# Nanobody variants against a CheY-like receiver domain

The target is a CheY-like receiver domain-containing protein from Shewanella, and the binder is a nanobody. Residues are numbered sequentially along each chain as shown.

Target: MRILIADDDPVGIEVNKRLIYSYVNFNSINNAYIKTVSNGYEAVDSFRESLIAREPFDLIMLDRGMPCFNGEYALNKIRQLEQRSNYRVKPCHIIIVTSRSPSGDILTISNHCDSYLLKPISVPAIYKILANQTE

Starting binder: QVQLVESGGGLVQVGGSLRLSCVVSGSIDDDYVMGWYRQAPGKRREMVADILTSGSAGYAGSVKGRFTISRDNAKKTSYLQMNNVKPEDTGVYYCRLLGELSYWGQGTQVTVSS

Structure prediction before any mutation:
């Protein structure tokens, strides 16, 4: 199971990693891989590299509020890369994580993502997502 | 298990009105997006409207001003009020819940006749 976490807040990254490792350890999952990045550009670049290597991510967690290259930017670019790939890739599960639900371009987020979670992320919510990936 | 059940589809005359409902059952987090999508024969499924738990709503340009999405959080229900319907509104309408996972209803047919 290959996971990408994009969050500009080191505390946010550590919290999300602990949640995932707790699930992985509890279910005795082997070969879990977590890559972390701090902005949307790095997330897109890491995703592109994963397609080239033919080791695509199964799950991507994107913080919405990253500066400059935010989660919405990354979401749109990653979906574009999936559509244009010559390699048949199962669409990755993209989680948008946010601390608030402000009004805005809601259609952009909901149309492209698979999960929409408020911080702090609950253990049952992340468990449902991870269980869905291993079935 | 989370399940979505749509209702309210049917035949409606051009310029008429129709109200779709979607009831959610099962255990979910308290904050989720409800949405309506539609698919015409031979076309890709397109987003129509969505609404946050807060009541903040968004619409596709083709339906803005004619359709209204609303929700009753206590009943876990979303509504799509379709007014001044046009032939291009014909299709299968799907309810979507977006939270920890994405869940879809089975769809309900709306047919607009002249």
């Amino acid at each position: 199971m290959r996971i990408l976490i994009a969050d500009d807040d080191p505390v946010g990254i550590e919290v999300n990693k602990r949640l995932i490792y707790s699930y992985v350890n509890f279910n005795s999952i082997n070969n879990a891989y977590i890559k972390t990045v701090s902005n949307g550009y790095e997330a897109v670049d890491s995703f592109r590299e994963s397609l080239i290597a033919r080791e695509p991510f199964d799950l991507i967690m994107l913080d919405r509020g990253m500066p400059c290259f935010n989660g919405e930017y990354a979401l749109n670019k990653i979906r574009q890369l999936e559509q244009r790939s010559n390699y048949r890739v199962k669409p990755c599960h993209i989680i948008i994580v946010t601390s608030r639900s402000p009004s805005g371009d809601i259609l952009t987020i909901s149309n492209h993502c698979d999960s929409y979670l408020l911080k702090p992320i609950s253990v049952p919510a992340i468990y449902k997502i991870l269980a869905n990936q291993t079935e | 298990q989370v399940q979505l059940v749509e209702s309210g589809g049917g035949l409606v005359q051009v310029g008429g009105s129709l109200r779709l409902s979607c009831v959610v059952s099962g255990s979910i987090d308290d904050d989720y997006v409800m949405g309506w999508y539609r698919q015409a024969p031979g076309k890709r499924r397109e987003m129509v409207a969505d609404i946050l738990t807060s009541g903040s709503a968004g619409y596709a340009g083709s339906v803005k001003g004619r359709f209204t999405i609303s929700r009753d959080n206590a009943k876990k229900t979303s509504y799509l009020q379709m007014n001044n319907v046009k032939p291009e509104d014909t299709g299968v309408y799907y309810c979507r819940l977006l939270g920890e996972l994405s869940y879809w209803g089975q769809g309900t047919q709306v047919t607009v006749s002249s």

Every structure and every outcome below is computed by a structure prediction model, and none has been checked at the bench.

## Asp29→Ile/Ile51→Trp/Gly58→Trp/Leu101→Trp

The starting design is the running best here. Its predicted pose is too uncertain to say which target residues the old side chains touch. Asp29 is in CDR1, Ile51 and Gly58 are in CDR2, and Leu101 is in CDR3. The edits remove one acid and add three large aromatic rings. Annotation for the binder: the four edits together are predicted to make it bind the target worse. The variant has no reliable pose either, so no contact explains the drop. Three added tryptophans may simply be too bulky, but the edits can't be separated. The starting design is kept.

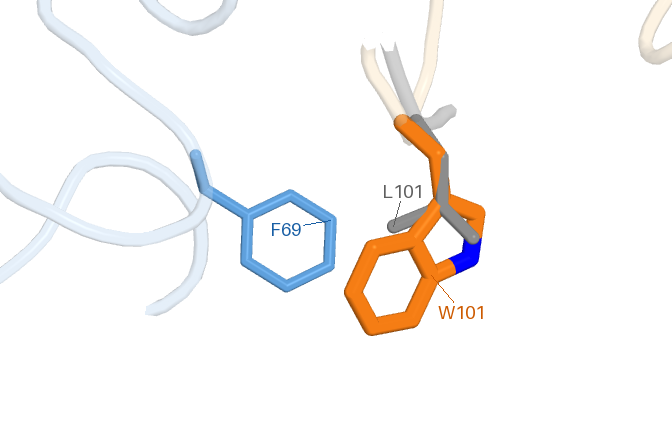
Close-up of Leu101→Trp, with the old side chain in gray, the new one in orange and the target's Phe69 in blue; the old binder is laid onto the new pose. Only one of the repeated predictions is pictured each time, with dashes for its possible hydrogen bonds; some don't hold up in repeat predictions, and the text doesn't count them.

## Asp29→Gly/Asp50→Lys/Glu100→Asp/Leu101→Ile

These edits touch all three CDRs of the starting design, whose contacts are still unassigned. Asp29 loses its side chain, Asp50 in CDR2 swaps a negative charge for a positive one, Glu100 in CDR3 keeps its charge on a shorter arm, and Leu101 becomes a branched isomer. Modeling suggests that, with these edits, the binder loses affinity for the target. The pose remains unclear. The charge reversal at 50 is the most drastic change chemically, though nothing here isolates it. The running best stays as it was.

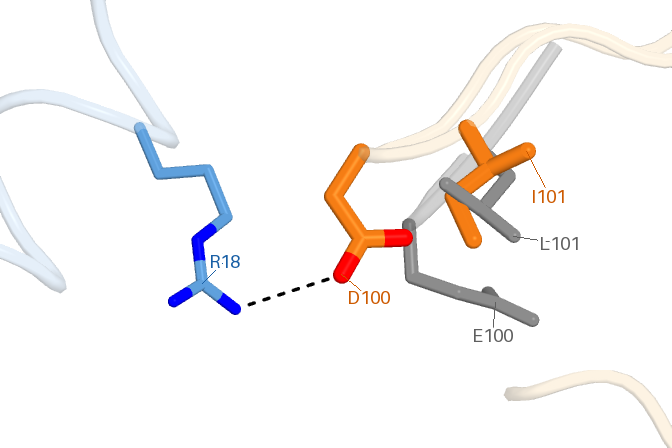
Close-up of Glu100→Asp and Leu101→Ile, with the target's Arg18 drawn and the old binder laid onto the new pose.

## Gly58→Leu

Gly58 sits late in CDR2 and has no side chain; its surroundings in the starting design are not reliably modelled. Leucine adds a sizeable greasy group. Scored against the running best, the Gly58→Leu variant is judged a worse binder by the model. No dependable contact appears for Leu58. One plausible reading is that the added bulk doesn't fit well here. The edit is dropped.

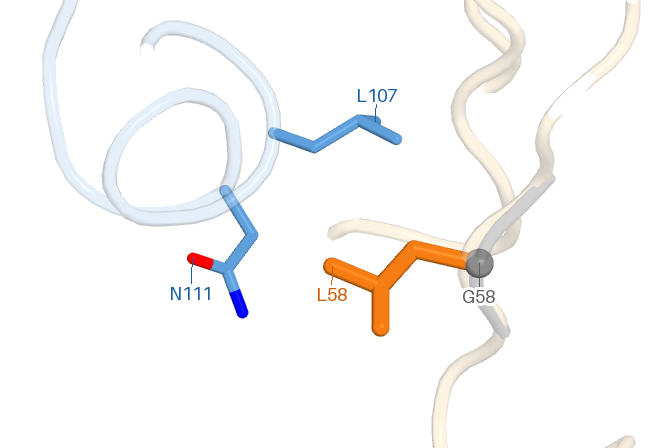
Close-up of Gly58→Leu near the target's Leu107 and Asn111, with the old binder laid onto the new pose.

## Leu98→Ile

Leu98 opens the central part of CDR3, and what it touches in the starting design can't be stated. Isoleucine is equally greasy and has the same number of atoms, but it branches closer to the backbone. Carrying Ile98, the binder is expected to attach to the target less firmly. With hydrophobicity nearly unchanged, side-chain shape is the likelier cause, although the uncertain pose gives no direct support. Leu98 is retained.

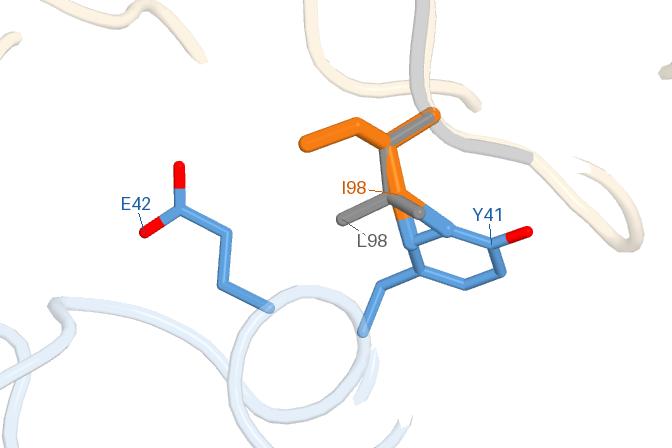
Close-up of Leu98→Ile, with the target's Tyr41 and Glu42 drawn and the old binder laid onto the new pose.

## Gly99→Ile

Gly99 is the next residue in CDR3, again without assigned contacts. The edit puts a branched, greasy side chain where there was none. Annotation for the binder: Gly99→Ile is predicted to make it bind the target worse. The new pose is no clearer than the old. Glycine allows backbone shapes that isoleucine resists, so a less suitable loop shape is a reasonable guess. Gly99 stays.

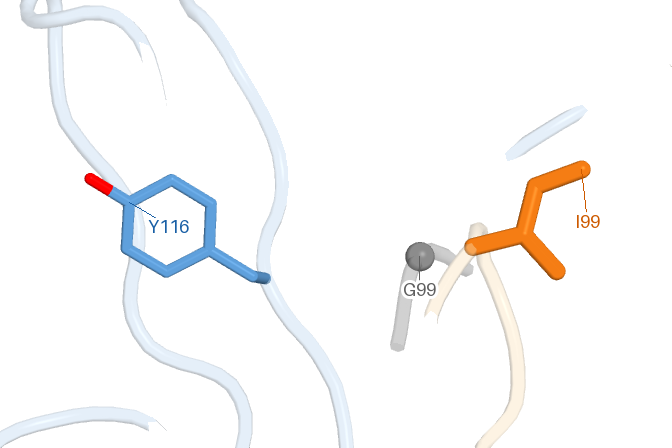
Close-up of Gly99→Ile beside the target's Tyr116.

## Asp50→Arg/Gly99→His/Glu100→Ile/Leu101→Gln

One edit falls in CDR2 and three fall in a row in CDR3. Together they replace two acids, one with a base and one with a greasy residue, put a ring on Gly99 and make Leu101 polar. The old contacts remain unknown. Modeling suggests that the binder loses affinity for the target upon these edits. No trustworthy contacts emerge. The set upends both the charge and the greasy character of the loops, which may be the trouble, but no single edit can be blamed. None is carried forward.

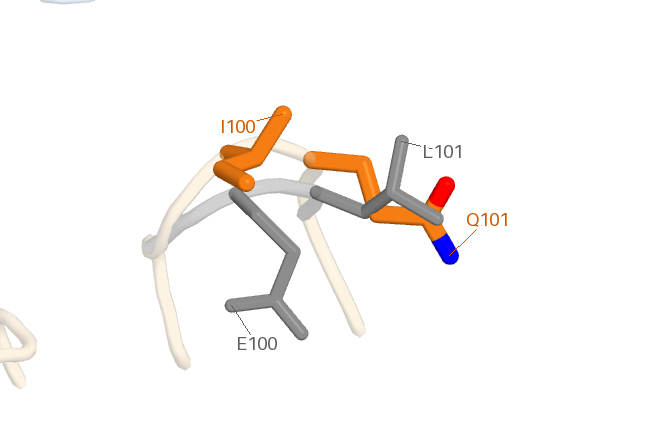
Close-up of Glu100→Ile and Leu101→Gln, with the old binder laid onto the new pose and no target residue close enough to be drawn.

## Ile28→Thr/Asp30→Thr/Gly58→Leu/Ser102→Thr

Ile28 and Asp30 belong to CDR1, Gly58 to CDR2 and Ser102 to the end of CDR3. Three positions become threonine, and Gly58 gains the same leucine tried alone above. The starting contacts are still unresolved. Scored against the running best, this variant's predicted binding is judged worse. Leu58 was also unfavorable by itself, so it may contribute; the threonines' share is unknown. The starting design remains the running best.

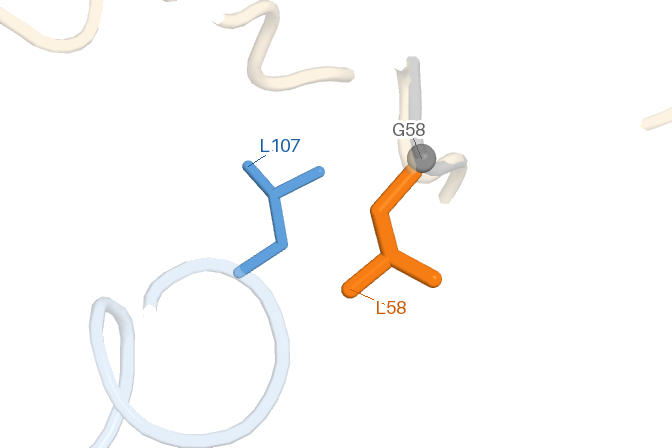
Close-up of Gly58→Leu near the target's Leu107, with the old binder laid onto the new pose.

## Asp31→Val/Asp50→Ile/Leu98→Lys/Glu100→Phe

Here three acids, Asp31 in CDR1, Asp50 in CDR2 and Glu100 in CDR3, give way to greasy residues, while greasy Leu98 becomes a charged lysine. None of the old side chains has an assigned partner. Carrying these edits, the binder is modelled as attaching to the target less firmly. The pose is again unresolved. Swapping charged and greasy positions may misplace both kinds of chemistry, but the four effects are tangled. All four edits are left out.

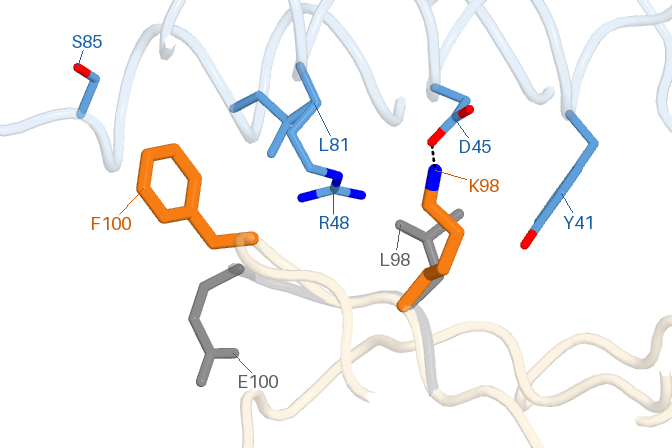
Close-up of Leu98→Lys and Glu100→Phe, with the target's Tyr41, Asp45, Arg48, Leu81 and Ser85 drawn and the old binder laid onto the new pose.

## Ala57→Ile

Ala57 is a small residue late in CDR2, with no known contact in the starting design. Isoleucine makes it larger and greasier. Annotation for the binder: Ala57→Ile is predicted to make it bind the target better. The model now settles on a usable pose, yet Ile57 itself makes no steady contact with the target. The gain is therefore not explained by contacts; an indirect effect on the loop is possible. Ile57 is carried forward in the new running best.

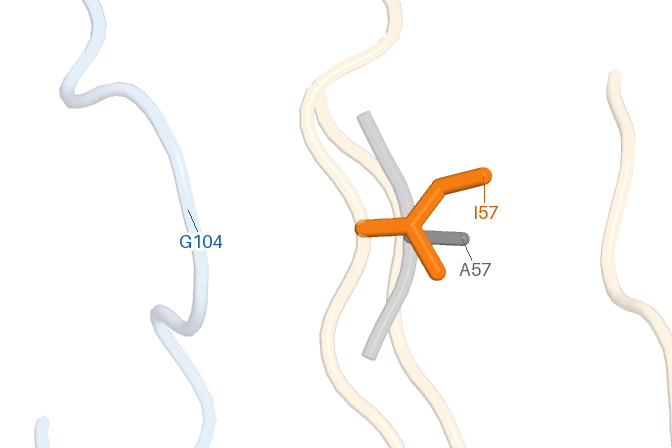
Close-up of Ala57→Ile, with the target's Gly104 drawn.

## Tyr32→Val

In the running best, Tyr32 of CDR1 has no steady contact with the target. Valine removes its ring and hydroxyl and leaves a short greasy side chain. Modeling suggests that, upon Tyr32→Val, the binder loses affinity for the target. The pose becomes unreliable again. As Tyr32 had no lasting partner to lose, the contacts don't account for this. Tyr32 is kept for now.

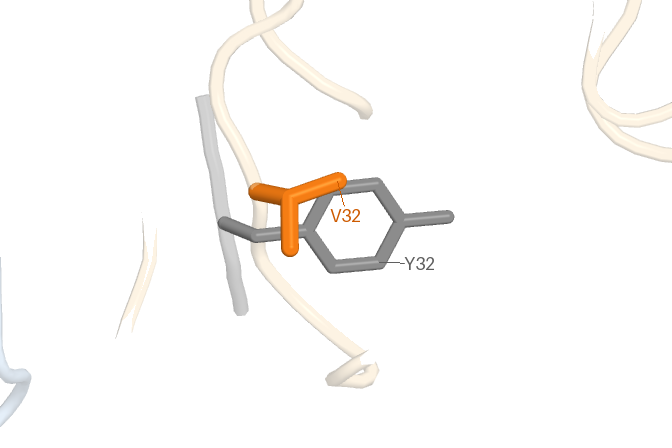
Close-up of Tyr32→Val, with no target residue close enough to be drawn.

## Asp50→Ser

Asp50, in CDR2, rests against the target's Ile106 and hydrogen-bonds to its Ser110. Serine is smaller and uncharged but still polar. The Asp50→Ser variant, scored against the running best, is judged a better binder by the model. Ser50 keeps the hydrogen bond to Ser110 and gives up the contact with Ile106. A likely reason is that serine preserves the polar link without holding a charge beside a greasy residue. Ser50 joins Ile57 in the running best.

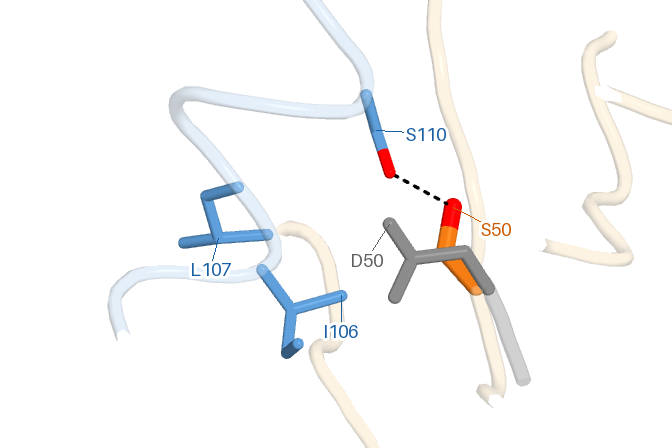
Close-up of Asp50→Ser near the target's Ile106, Leu107 and Ser110.

## Gly58→Lys

Gly58 now lies within marginal reach of the target's Ile106 and Leu107. Lysine adds a long, flexible arm with a positive charge. Carrying Lys58, the binder is predicted to attach to the target much less firmly. The reliable pose is lost, so no new contact can be named. With two greasy target residues so near, a long charged arm may crowd this particular arrangement. Gly58 stays.

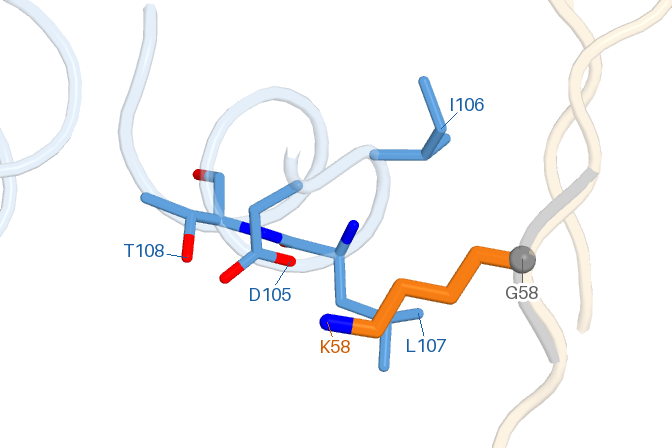
Close-up of Gly58→Lys near the target's Asp105, Ile106, Leu107 and Thr108, with the variant laid onto the earlier design's pose.

## Ser50→Ala/Leu52→Gly/Ile57→Ala/Leu101→Phe

Three of these edits trim CDR2. Ser50 hydrogen-bonds to the target's Ser110, Leu52 packs against Ile106 and Tyr116, and Ile57 only grazes Ile106. In CDR3, Leu101 lies against Ile129 and Asn132, and phenylalanine replaces it with a ring. Annotation for the binder: this set is predicted to make it bind the target much worse. No dependable pose survives. Losing the polar group at 50 and the greasy bulk at 52 could both hurt, but the combination can't be divided. The running best is unchanged.

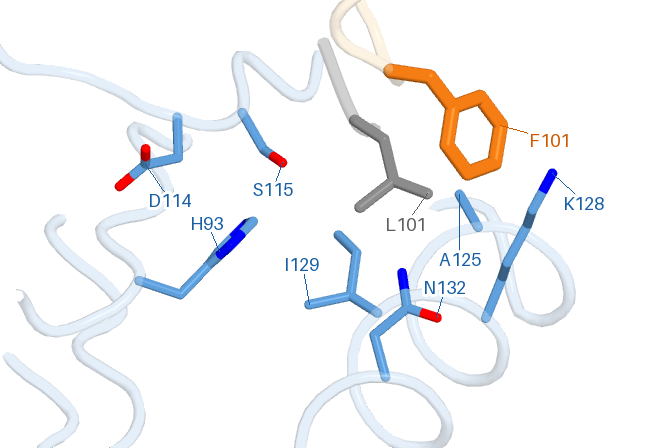
Close-up of Leu101→Phe, with the target's His93, Asp114, Ser115, Ala125, Lys128, Ile129 and Asn132 drawn.

## Gly99→Glu

Gly99 pairs backbone to backbone with the target's Tyr116 through a hydrogen bond. Glutamate would add a long, negatively charged side chain at this point in CDR3. Modeling suggests that, upon Gly99→Glu, the binder loses affinity for the target. The backbone hydrogen bond survives, but the new side chain finds no partner. Extra bulk and charge without a contact to repay them probably count against it. Gly99 is retained.

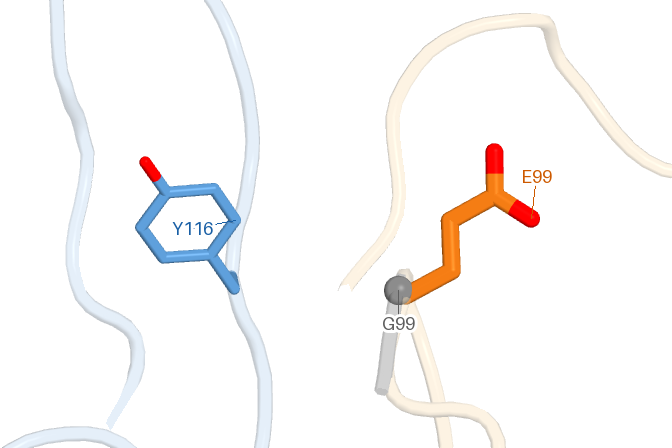
Close-up of Gly99→Glu beside the target's Tyr116.

## Asp29→Leu/Ser56→Phe/Leu98→Phe/Leu101→Gln

Asp29 in CDR1 sits at the edge of contact with the target's Ser122 and Ala125. Ser56 in CDR2 touches Ile106, and its side chain hydrogen-bonds to the backbone of Pro102. In CDR3, Leu98 packs against Cys113, Asp114, Ser115 and Tyr116, and Leu101 against Ile129 and Asn132. The edits make 29 greasy, 56 and 98 aromatic, and 101 polar. Scored against the running best, the variant is judged a much worse binder by the model. The pose is no longer dependable. Several working contacts are disturbed at once, so the loss can't be pinned to one edit. None is kept.

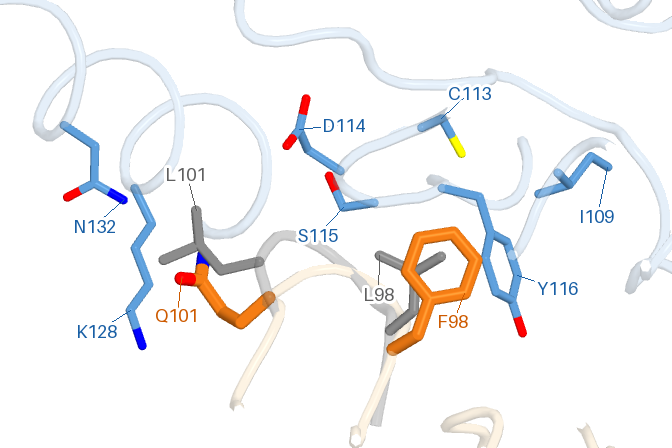
Close-up of Leu98→Phe and Leu101→Gln, with the target's Ile109, Cys113, Asp114, Ser115, Tyr116, Lys128 and Asn132 drawn.

## Asp31→Ile/Tyr32→Val/Leu52→Ser/Gly58→Lys

In CDR1, Asp31 touches the target's Leu118 and Tyr32 just reaches Tyr116. In CDR2, Leu52 packs against Ile106 and Tyr116, while Gly58 lies at the margin of Ile106 and Leu107. The edits make both CDR1 positions greasy, shrink 52 to a polar residue and give 58 a long charged arm. Carrying all four, the binder is expected to attach to the target more firmly.

The pose shifts. Val32 now packs against Ile106 and Tyr116, Ser52 and Lys58 both lie along Leu107, and the unedited Val33 gains Ile106, Leu107 and Ser110. Ile31 has no steady contact, and Val33 gives up Tyr116. Smaller side chains at 32 and 52 may let the binder settle closer to this greasy patch. Val32 and Lys58 each looked unfavorable alone, so their value seems to depend on the company they keep. All four edits enter the running best.

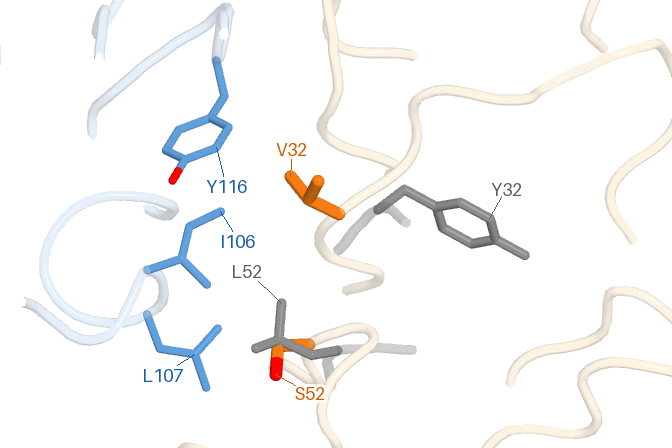
Close-up of Tyr32→Val and Leu52→Ser near the target's Ile106, Leu107 and Tyr116, with the old binder laid onto the new pose.

## Leu98→Ala

In the shifted pose, Leu98 of CDR3 packs against five target residues: Ser110, Cys113, Asp114, Ser115 and Tyr116. Alanine keeps only the first carbon of that side chain. Annotation for the binder: Leu98→Ala is predicted to make it bind the target much worse. The reliable pose disappears. Because this edit stands alone, the loss points to leucine's greasy bulk as something the predicted interface depends on. Leu98 stays.

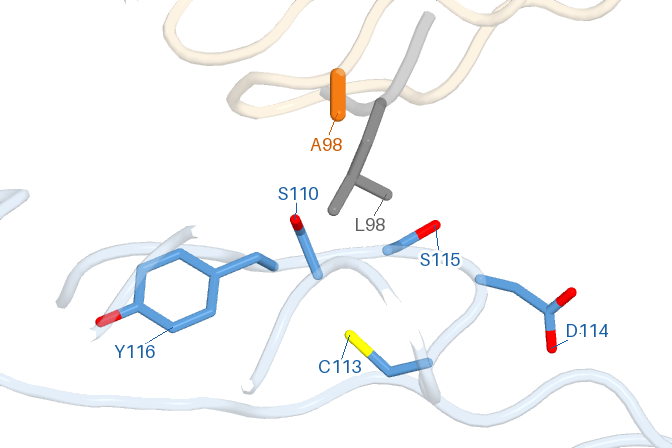
Close-up of Leu98→Ala near the target's Ser110, Cys113, Asp114, Ser115 and Tyr116.

## Ser56→Thr

Ser56 in CDR2 now rests against the target's Leu107. Threonine keeps the hydroxyl and adds one methyl group. Modeling suggests that, upon Ser56→Thr, the binder loses affinity for the target. Thr56 still touches Leu107, and Val32 gains Pro102, but Arg44 loses Gln83, Met47 loses Asn111 and Ser52 loses Leu107. The extra methyl may nudge the binder enough to cost these neighboring contacts. Ser56 is kept.

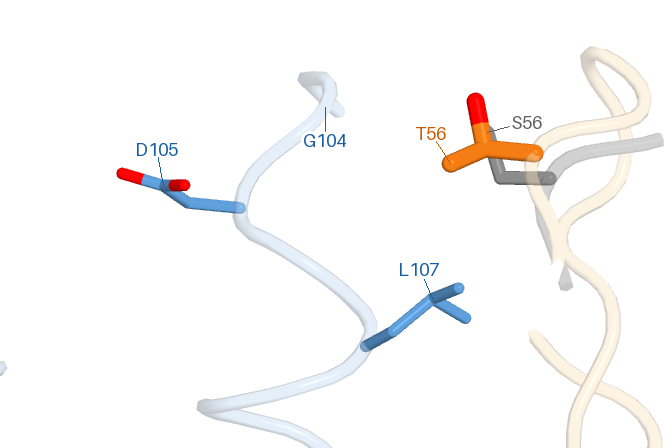
Close-up of Ser56→Thr near the target's Gly104, Asp105 and Leu107.

## Final design

The best predicted design carries Asp31→Ile/Tyr32→Val/Asp50→Ser/Leu52→Ser/Ala57→Ile/Gly58→Lys. It is predicted to bind far better than the starting design, with moderate confidence in its interface.

Final binder: QVQLVESGGGLVQVGGSLRLSCVVSGSIDDIVVMGWYRQAPGKRREMVASISTSGSIKYAGSVKGRFTISRDNAKKTSYLQMNNVKPEDTGVYYCRLLGELSYWGQGTQVTVSS

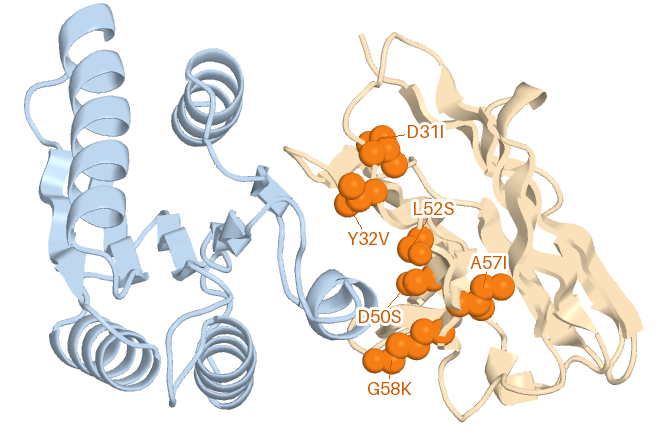
The whole final complex, with the target in pale blue, the binder in pale orange and the side chains that differ from the start as orange spheres.

## What this target wants from a binder

The predictions favor a CDR3 that combines greasy packing, backbone pairing and one well-placed acid. Position 98 wants leucine: isoleucine and alanine both fare worse alone. Position 99 wants glycine, which pairs with the target's Tyr116 through its backbone; isoleucine and glutamate each do worse there. Glu100 forms a salt bridge with Lys128, and Leu101 packs against Lys128, Ile129 and Asn132. Replacements at 100 and 101 always accompany a worse prediction, but never in isolation. Arg96 and Ser102 add side-chain hydrogen bonds to the target's backbone.

CDR1 and CDR2 cover the patch around Ile106 and Leu107. Small greasy residues at 32 and 33 suit it in the final pose, as does a compact serine at 56. Serine at 50 is favored over aspartate, although its hydrogen bond to Ser110 is not among the final pose's contacts. Isoleucine at 57 helps without a clear contact to explain why.

Position 58 calls for caution. Leucine alone and lysine alone both score poorly, yet lysine belongs to the successful group with Ile31, Val32 and Ser52. That group is best treated as a unit. Overall, the predictions advise against trimming Leu98, adding side chains at Gly99 or enlarging Ser56, and suggest leaving Glu100 and Leu101 alone.